The nanobody in this run covered a mixed surface on a bacterial winged helix-turn-helix domain-containing protein: short strands, an adjoining loop and parts of two helices, with charged side chains scattered around a nonpolar patch. All structures and outcomes here were computed, and none was tested experimentally.

Target: MADEIKSGESAAHWTFLTNHAHVLVCLSKGHHDTLREVAQCVGITERAVQRIVADLEAANIITREREGRRNTYQVNPSAHLRHDLEAHKTVGDLMEMVRMGEPSEN

Starting nanobody: QVQLVETGGGLVQAGGSLRLSCAASGSALSRLVFGWFRQAPGKEREFVATISWSGGSTYYADSVKGRFTISRDNGKNMVYLQMHSLKPEDTAIYYCAATRRIFLSRPRDADYWGQGTQVTVSS

A model of the two together, with the target as the first chain:
């Protein structure tokens, strides 16, 4: 029990990629159709996912389409990354970096 | 219930150009992400290029960036791969592919495949 709570030593207190990138990766798997499913995939609240999706849509990194009563998303892989150090790279480059060498996507 | 038919393959000299076409037929074609893959003899099928269902966003393998252009005409249900500055290492069977997933960059992403068209680049 106590061994599972090492907050002061946890390497998980930060990650190299933000949750914006994590949301993109989850959406790219084609299995996460709802904001709740994306939230479960990323491990954050549905409200946080809503905010991130709004950011991504406003930046034209994803496009939201209504399909009946559901939203579907299309990633825009030619969109450039947003920091000057990485602006020569695209969303597609980012997604491929994370997906390359992965075992199964199951 | 999507069918893809590639055309435009052939023999071309190094440094030359070639345009591949993929005719799509079936249902709900406007919601497909399309792409091109290729397979050289003795190699795994590899990603070449992909295009969003709107046609506004594309992604390319590093080996073809600046030389190849993917495009689509949703009115004709056609997808194209314009190839310039061809090299002998571009010799392969080229496959049109499509998916209902939101991104297509690996063969396992594809839901539909064409039969392929041969491109041979002579040195």
């Amino acid at each position: 029990m106590a061994d599972e709570i090492k907050s002061g030593e946890s390497a998980a207190h930060w990650t190299f990629l933000t949750n914006h990138a994590h949301v993109l990766v989850c959406l790219s798997k084609g299995h996460h159709d709802t904001l709740r499913e994306v939230a479960q995939c990323v491990g954050i609240t549905e409200r946080a996912v809503q905010r991130i999706v709004a950011d991504l849509e406003a930046a034209n990194i994803i496009t939201r389409e209504r399909e009946g009563r559901r939203n579907t998303y299309q990633v825009n892989p030619s969109a450039h990354l947003r920091h000057d150090l990485e602006a020569h790279k695209t969303v597609g480059d980012l997604m491929e970096m994370v997906r390359m060498g992965e075992p199964s996507e199951n | 219930q999507v069918q893809l038919v590639e055309t435009g393959g052939g023999l071309v000299q190094a440094g030359g150009s070639l345009r591949l076409s993929c005719a799509a037929s079936g249902s709900a074609l406007s919601r497909l992400v399309f792409g091109w893959f290729r397979q050289a003899p003795g190699k795994e099928r590899e990603f070449v290029a992909t295009i969003s269902w709107s046609g506004g966003s594309t992604y390319y393998a590093d080996s073809v960036k600046g030389r190849f252009t993917i495009s689509r005409d949703n009115g004709k249900n056609m997808v194209y791969l314009q190839m310039h500055s061809l090299k002998p290492e571009d010799t392969a069977i080229y496959y049109c592919a499509a998916t209902r997933r939101i991104f297509l960059s690996r063969p396992r992403d594809a839901d539909y495949w064409g039969q392929g068209t041969q491109v041979t680049v002579s040195s």

Numbering runs sequentially along each chain, not by an antibody scheme. Swapped residues always belong to the nanobody, and the partners they touch belong to the target. Each design was built from, and compared with, the current lead.

## Design 1: Positions 53, 102 and 108

The opening swaps were W53→R in CDR2, with I102→N and R108→Y in CDR3. W53 had rested on the target's E65, Y73 and Q74, I102 on L27, S28 and Y73, and R108 had hydrogen-bonded to S104.

Predicted binding was stronger, and this became the lead. In a shifted pose, R53 formed a salt bridge with E67, N102 hydrogen-bonded to the backbone around L27 and Y73, and Y108 lay against R99. Better polar pairing may have helped, though no single swap could take credit.

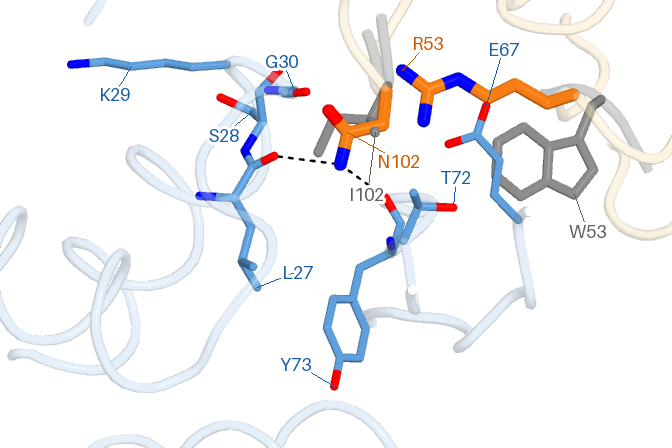
I102→N and W53→R near the target's L27, S28, E67 and Y73, with old side chains gray, new ones orange and target residues blue. Only one of the repeated predictions is pictured each time, with dashes for its possible hydrogen bonds; a bond that most other predictions lack is treated as absent in the text.

## Design 2: Positions 56, 59 and 108

Next came G56→D and Y59→G in CDR2, plus Y108→D. G56 had grazed the target's E65, Y59 had covered Q74 through P77, and Y108 had leaned on R99.

The variant was predicted to bind worse, and the lead stood. It could not be placed reliably on the target. Losing two aromatic rings, or putting an acid near E65, might have been responsible.

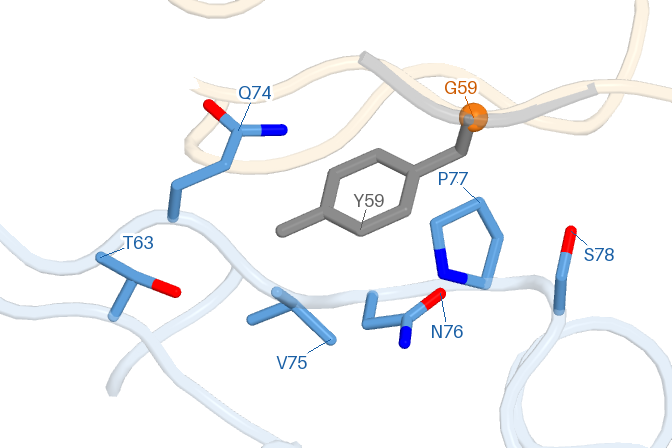
Y59→G laid onto the earlier pose, by the target's Q74 through S78.

## Design 3: Position 102

N102→L replaced an asparagine that touched the target's S28 and G30 and made several backbone hydrogen bonds.

In silico, affinity was about unchanged, and the swap was not kept. Leucine still touched S28 and G30, and its main chain bonded to S28, Q74 and V75. That suggested much of the grip here did not need a polar side chain.

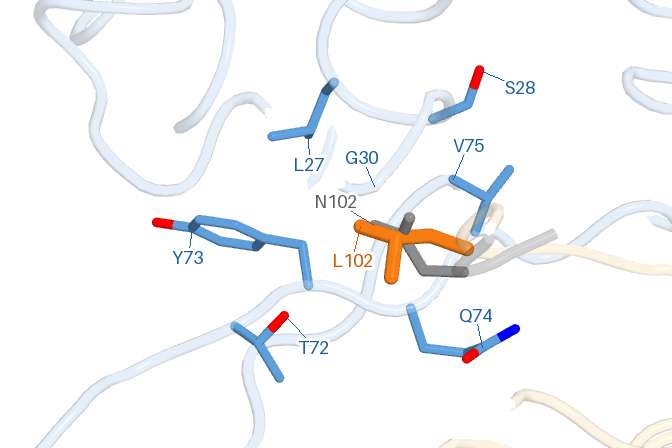
N102→L among the target's L27, S28, G30 and Y73 through V75.

## Design 4: Position 58

T58→G removed a CDR2 side chain that had no lasting contact with the target.

Predicted affinity rose sharply, making this the current lead. Glycine made no steady contact either, but the nanobody's F47 and T50 now reached the target's P77, and its D62 bonded to H80, while a few CDR2 contacts disappeared. Glycine's flexibility may have let its neighbours settle differently, though the contacts did not explain so large a gain.

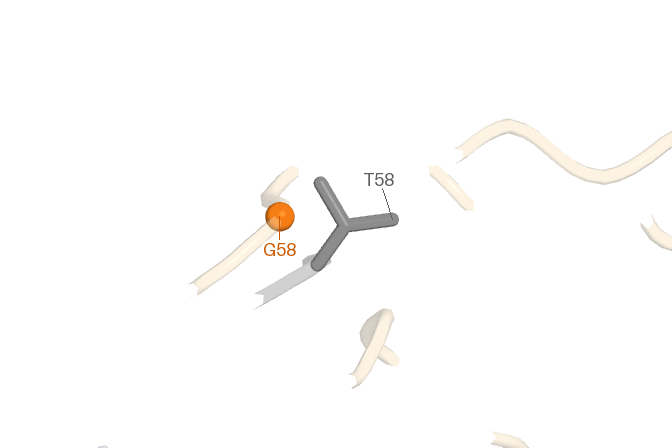
T58→G, with no target residue close enough to draw.

## Design 5: Positions 52, 104 and 109

S52→N in CDR2 came with L104→F and D109→E in CDR3. S52 had hydrogen-bonded to the target's E65, L104 had brushed P77, and D109 had paired with R99.

Modelled binding improved, and all three were carried forward. The pose shifted, with N52 lying against Q74 and bonding to N76 and the V75 backbone. E109 kept the salt bridge and also packed against R99, while F104 found no steady partner. The nanobody's R53 now engaged E65, and its F47 and T50 left P77. The longer reach of asparagine and glutamate may have contributed.

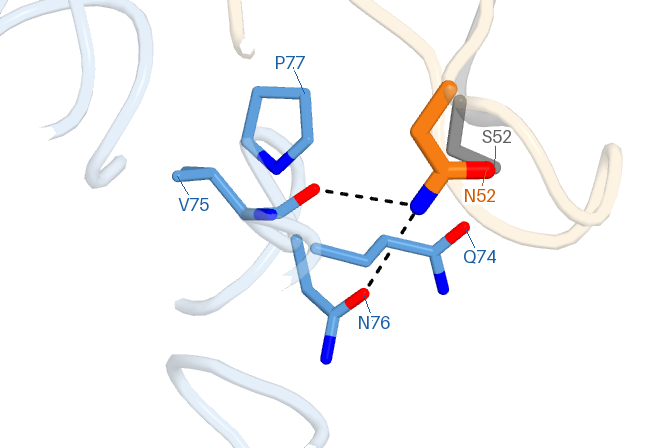
S52→N beside the target's Q74 through P77, with the old nanobody laid onto the new pose.

## Design 6: Positions 101, 103 and 109

R101→E, F103→L and E109→W all fell in CDR3. R101 had bonded to the target's K29 backbone, F103 had nestled among S28, P77, G92, M95 and R99, and E109 had paired with R99.

Binding was predicted to be much weaker, so none was kept. The pose moved: E101 took over the R99 salt bridge, W109 lay on that helix, and L103 missed G92 and R99. The nanobody's R31 also lost E67. A poorer fit at 103 was one of several possible causes.

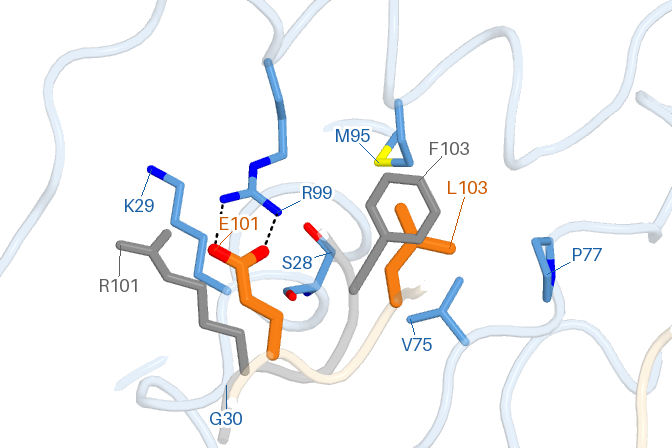
F103→L and R101→E near the target's S28, K29, P77, M95 and R99.

## Design 7: Positions 57, 100 and 103

This design combined S57→A, R100→K and F103→V. S57 had touched the target's N76 and hydrogen-bonded to S78, R100 had skimmed H31, and F103 had spanned S28 to the M95 helix.

The variant bound worse in the prediction and was dropped. In an altered pose, A57 lost its hold, K100 only grazed G30, and V103 touched S28, V75 and P77 but not that helix. Both the missing hydroxyl and the shorter reach could have mattered.

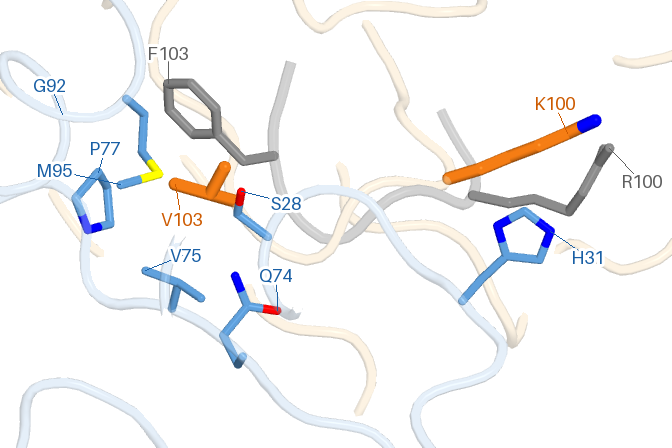
F103→V and R100→K near the target's S28, H31, V75, P77 and M95.

## Design 8: Position 59

Y59→N changed a tyrosine that by now lay across the target's P77, G92, D93 and E96 and hydrogen-bonded to D93.

In silico, affinity fell steeply, and the lead was unchanged. No dependable pose emerged. Asparagine can hydrogen-bond, but it probably lacked the length and broad face to cover this patch.

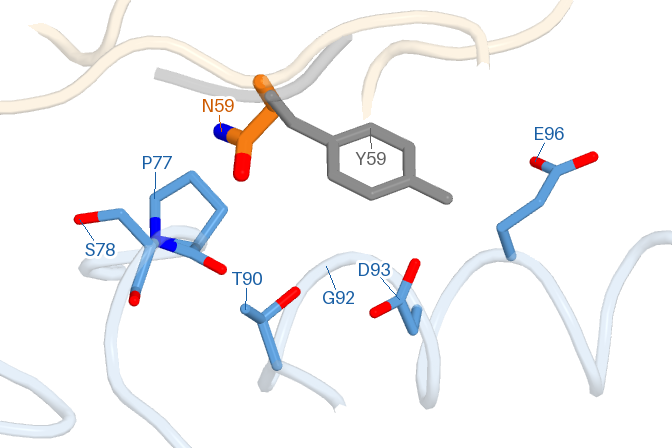
Y59→N laid onto the earlier pose, by the target's P77, G92, D93 and E96.

## Design 9: Positions 31, 57 and 103

R31→Y in CDR1 joined S57→W and F103→M. R31 had formed a salt bridge with the target's E67, S57 had bonded to S78, and F103 had occupied the patch around P77 and M95.

Predicted affinity dropped far below the lead's, and the design was set aside. The nanobody shifted, bringing Y31 onto H32 and W57 onto T63. M103 kept most of phenylalanine's partners, so the lost polar contacts may have shared the blame.

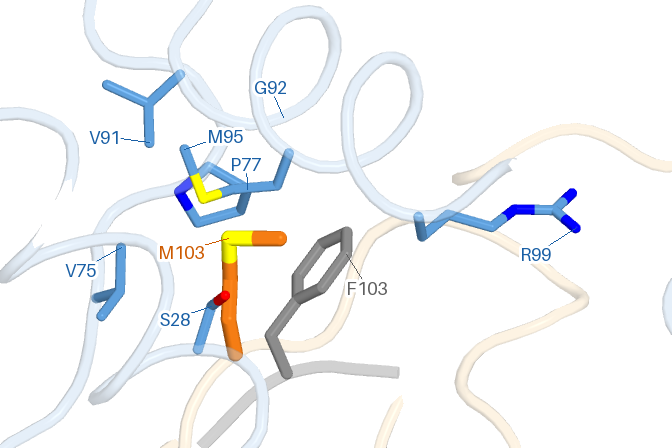
F103→M among the target's S28, V75, P77, G92 and M95.

## Design 10: Position 103

F103→N alone put a small amide where the ring had met the target's S28, P77, G92, M95 and R99.

Modelled binding worsened greatly, and phenylalanine stayed. N103 touched only S28 and V75, and as the pose moved, the nanobody's N52 lost its bonds to V75 and N76. The ring seemed to hold the wider interface in position.

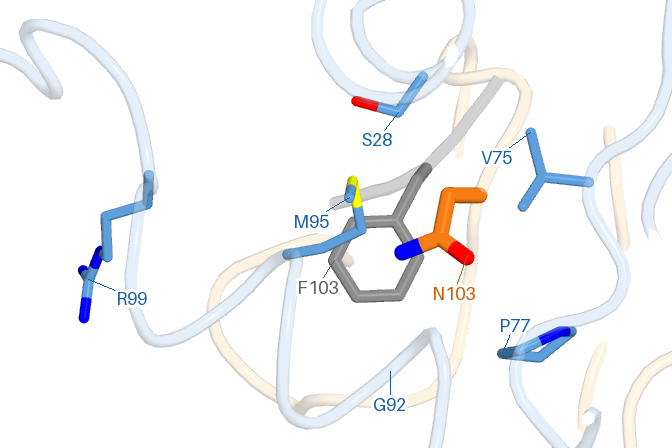
F103→N with the target's S28, V75, P77, M95 and R99.

## Design 11: Position 103 again

F103→H offered the same patch, around the target's P77 and M95, a smaller, polar ring.

Predicted binding was much weaker, and the swap was discarded. Histidine reached P77 and M95 but not G92 or R99, and the shifted pose broke the nanobody's R53 salt bridge with E65. Aromaticity alone appeared insufficient, with size and nonpolar character probably counting too.

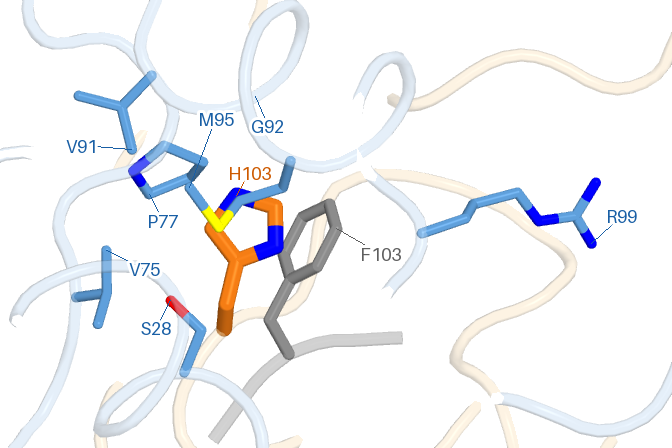
F103→H with the target's S28, V75, P77, G92 and M95.

## Design 12: Position 106

R106→S shortened a CDR3 residue that paired with the target's E96 and lay against R99.

The variant was predicted to bind about as well, leaving the lead in place. Serine still touched R99 and bonded to the M100 backbone. New backbone bonds may have offset the lost salt bridge, or that bridge may have been worth little so near the positive R99.

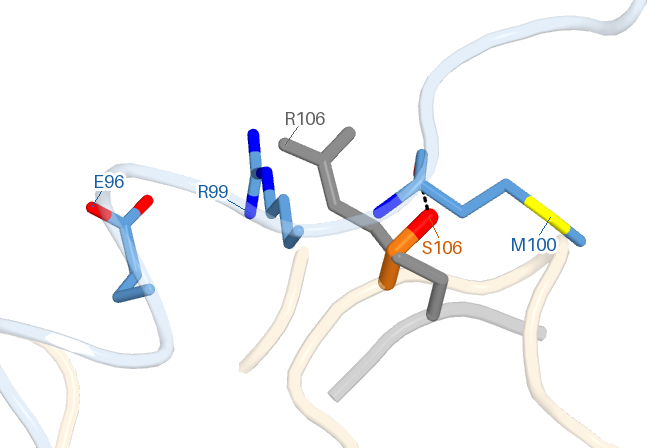
R106→S beside the target's E96, R99 and M100.

## Design 13: Positions 59, 102 and 106

Y59→Q, N102→D and R106→L came together. Y59 had covered the target's P77 and D93, N102 had bonded to the L27 backbone, and R106 had paired with E96.

Computed affinity was far lower, and nothing carried forward. The pose was uncertain. Losing Y59 might have sufficed, as in design 8, though aspartate is also a poor partner for backbone carbonyls.

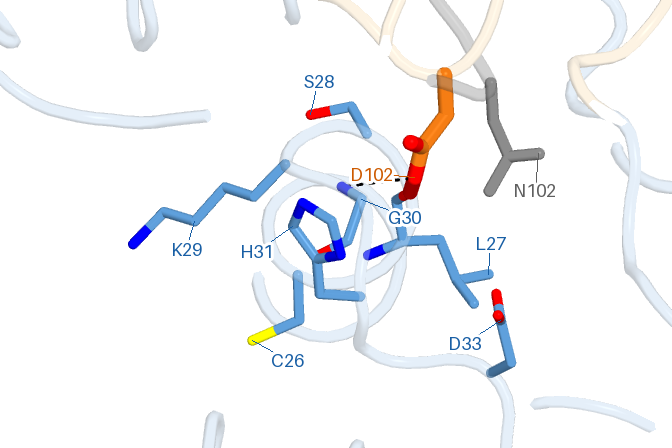
N102→D near the target's C26 through H31.

## Design 14: Positions 31, 58 and 59

R31→H, G58→Y and Y59→N altered an arginine paired with the target's E67, a glycine skimming P77 and S78, and the tyrosine bonded to D93.

Predicted affinity decreased sharply, so the lead remained. No clear binding mode was found. Y59→N had done the same alone, and adding a tyrosine next door did not appear to compensate.

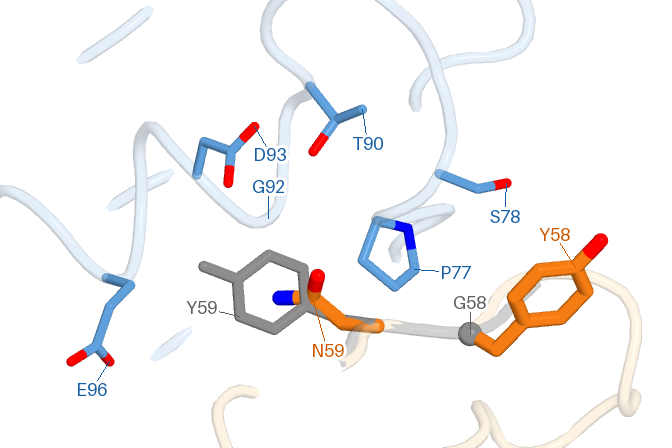
Y59→N and G58→Y laid onto the earlier pose, by the target's P77, S78 and D93.

## Design 15: Position 53

R53→W restored the starting residue. Arginine had paired with the target's E65, bonded to the Y73 backbone and lain along Q74.

Modelled binding worsened markedly, and arginine was retained. Tryptophan packed against Y73 and Q74 and hydrogen-bonded to E65, but the nanobody's N52 and S57 lost their contacts with N76. This acidic edge apparently suited a flexible positive charge better than a rigid ring.

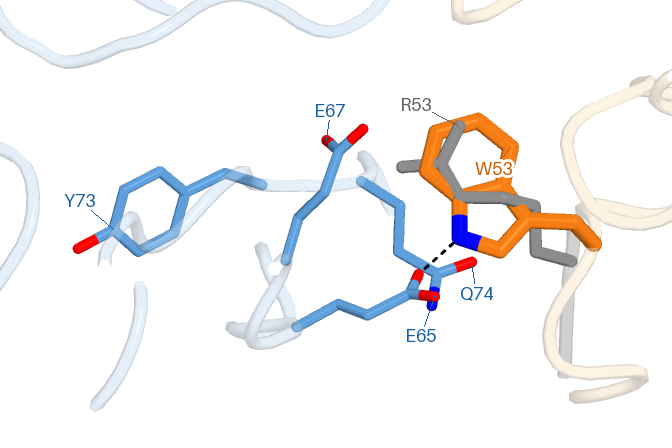
R53→W near the target's E65, E67, Y73 and Q74.

## Design 16: Positions 59, 103 and 109

Y59→K, F103→W and E109→R replaced both rings that flanked the target's P77, along with the glutamate paired with R99.

Binding was predicted to be far weaker, and the design was dropped. It gave no trustworthy pose. Beyond the loss of Y59, tryptophan may have been too bulky, and R109 could have been repelled by R99.

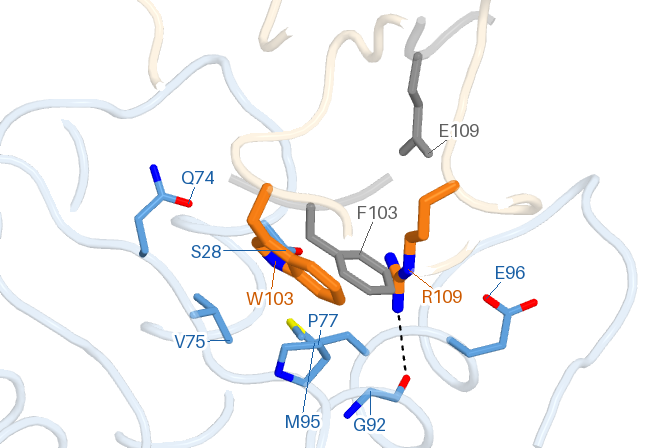
F103→W and E109→R near the target's S28, P77, M95 and E96.

## Design 17: Positions 53, 59 and 102

R53→Y, Y59→K and N102→K changed the partners of the target's E65, D93 and L27, respectively.

This variant bound much worse in the prediction and was not kept. Its placement was unresolved. Positions 53 and 59 had each proved sensitive alone, so little could be inferred about K102.

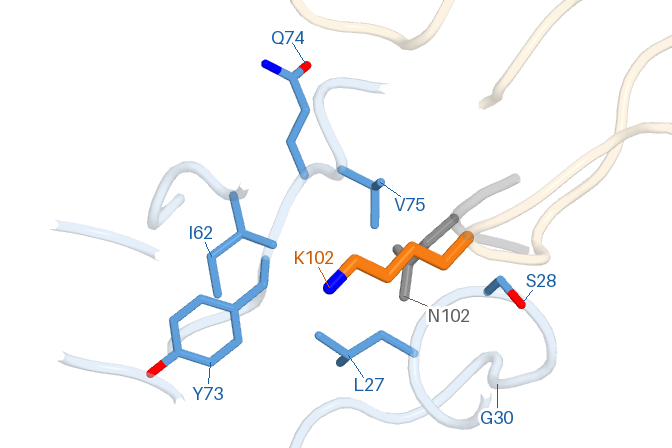
N102→K laid onto the earlier pose, by the target's L27, S28, G30 and Y73.

## Design 18: Position 108

Y108→K exchanged a tyrosine that now rested on the target's E102.

In silico, affinity was about the same, and the lead stood. Lysine only brushed E102, P103 and N106 in the target's tail, suggesting that this peripheral contact contributed little.

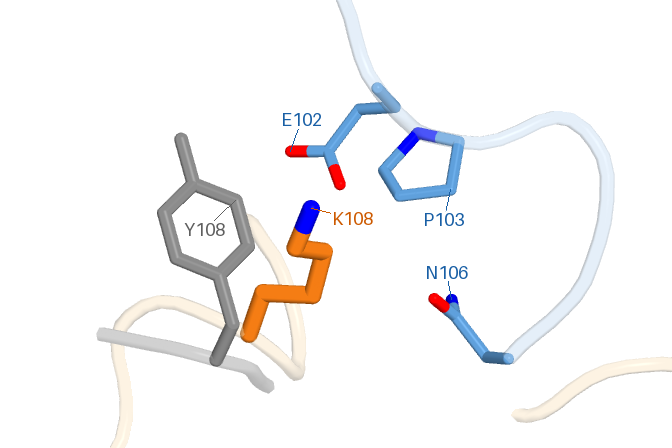
Y108→K near the target's E102, P103 and N106.

## What the predictions favored

Design 5 was the best overall, with a confidently modelled interface and far stronger predicted binding than the start. It carried S52→N, W53→R, T58→G, I102→N, L104→F, R108→Y and D109→E.

Final nanobody: QVQLVETGGGLVQAGGSLRLSCAASGSALSRLVFGWFRQAPGKEREFVATINRSGGSGYYADSVKGRFTISRDNGKNMVYLQMHSLKPEDTAIYYCAATRRNFFSRPYEADYWGQGTQVTVSS

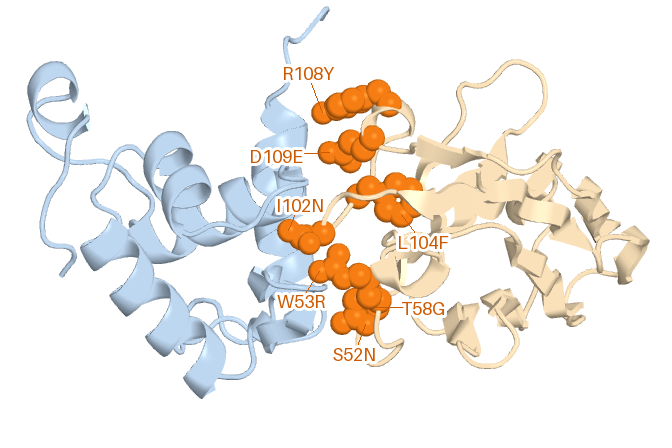
The whole final complex, with the target pale blue, the nanobody pale orange and changed side chains as orange spheres.

The predictions favored two aromatic anchors around the target's P77: the nanobody's Y59, reaching D93, and its F103, reaching M95. They also favored arginine at 53, facing the target's acidic E65, and glycine over threonine at 58.

Supporting contacts, never tested singly, paired the nanobody's R31 with the target's E67, N52 with V75 and N76, S57 with S78, and E109 with R99. There was more freedom at nanobody positions 102, 106 and 108, where leucine, serine and lysine, respectively, were tolerated.

The clearest things to avoid were giving up the tyrosine at 59, putting a smaller polar residue at 103, and trading the charge at 53 for a bulky ring.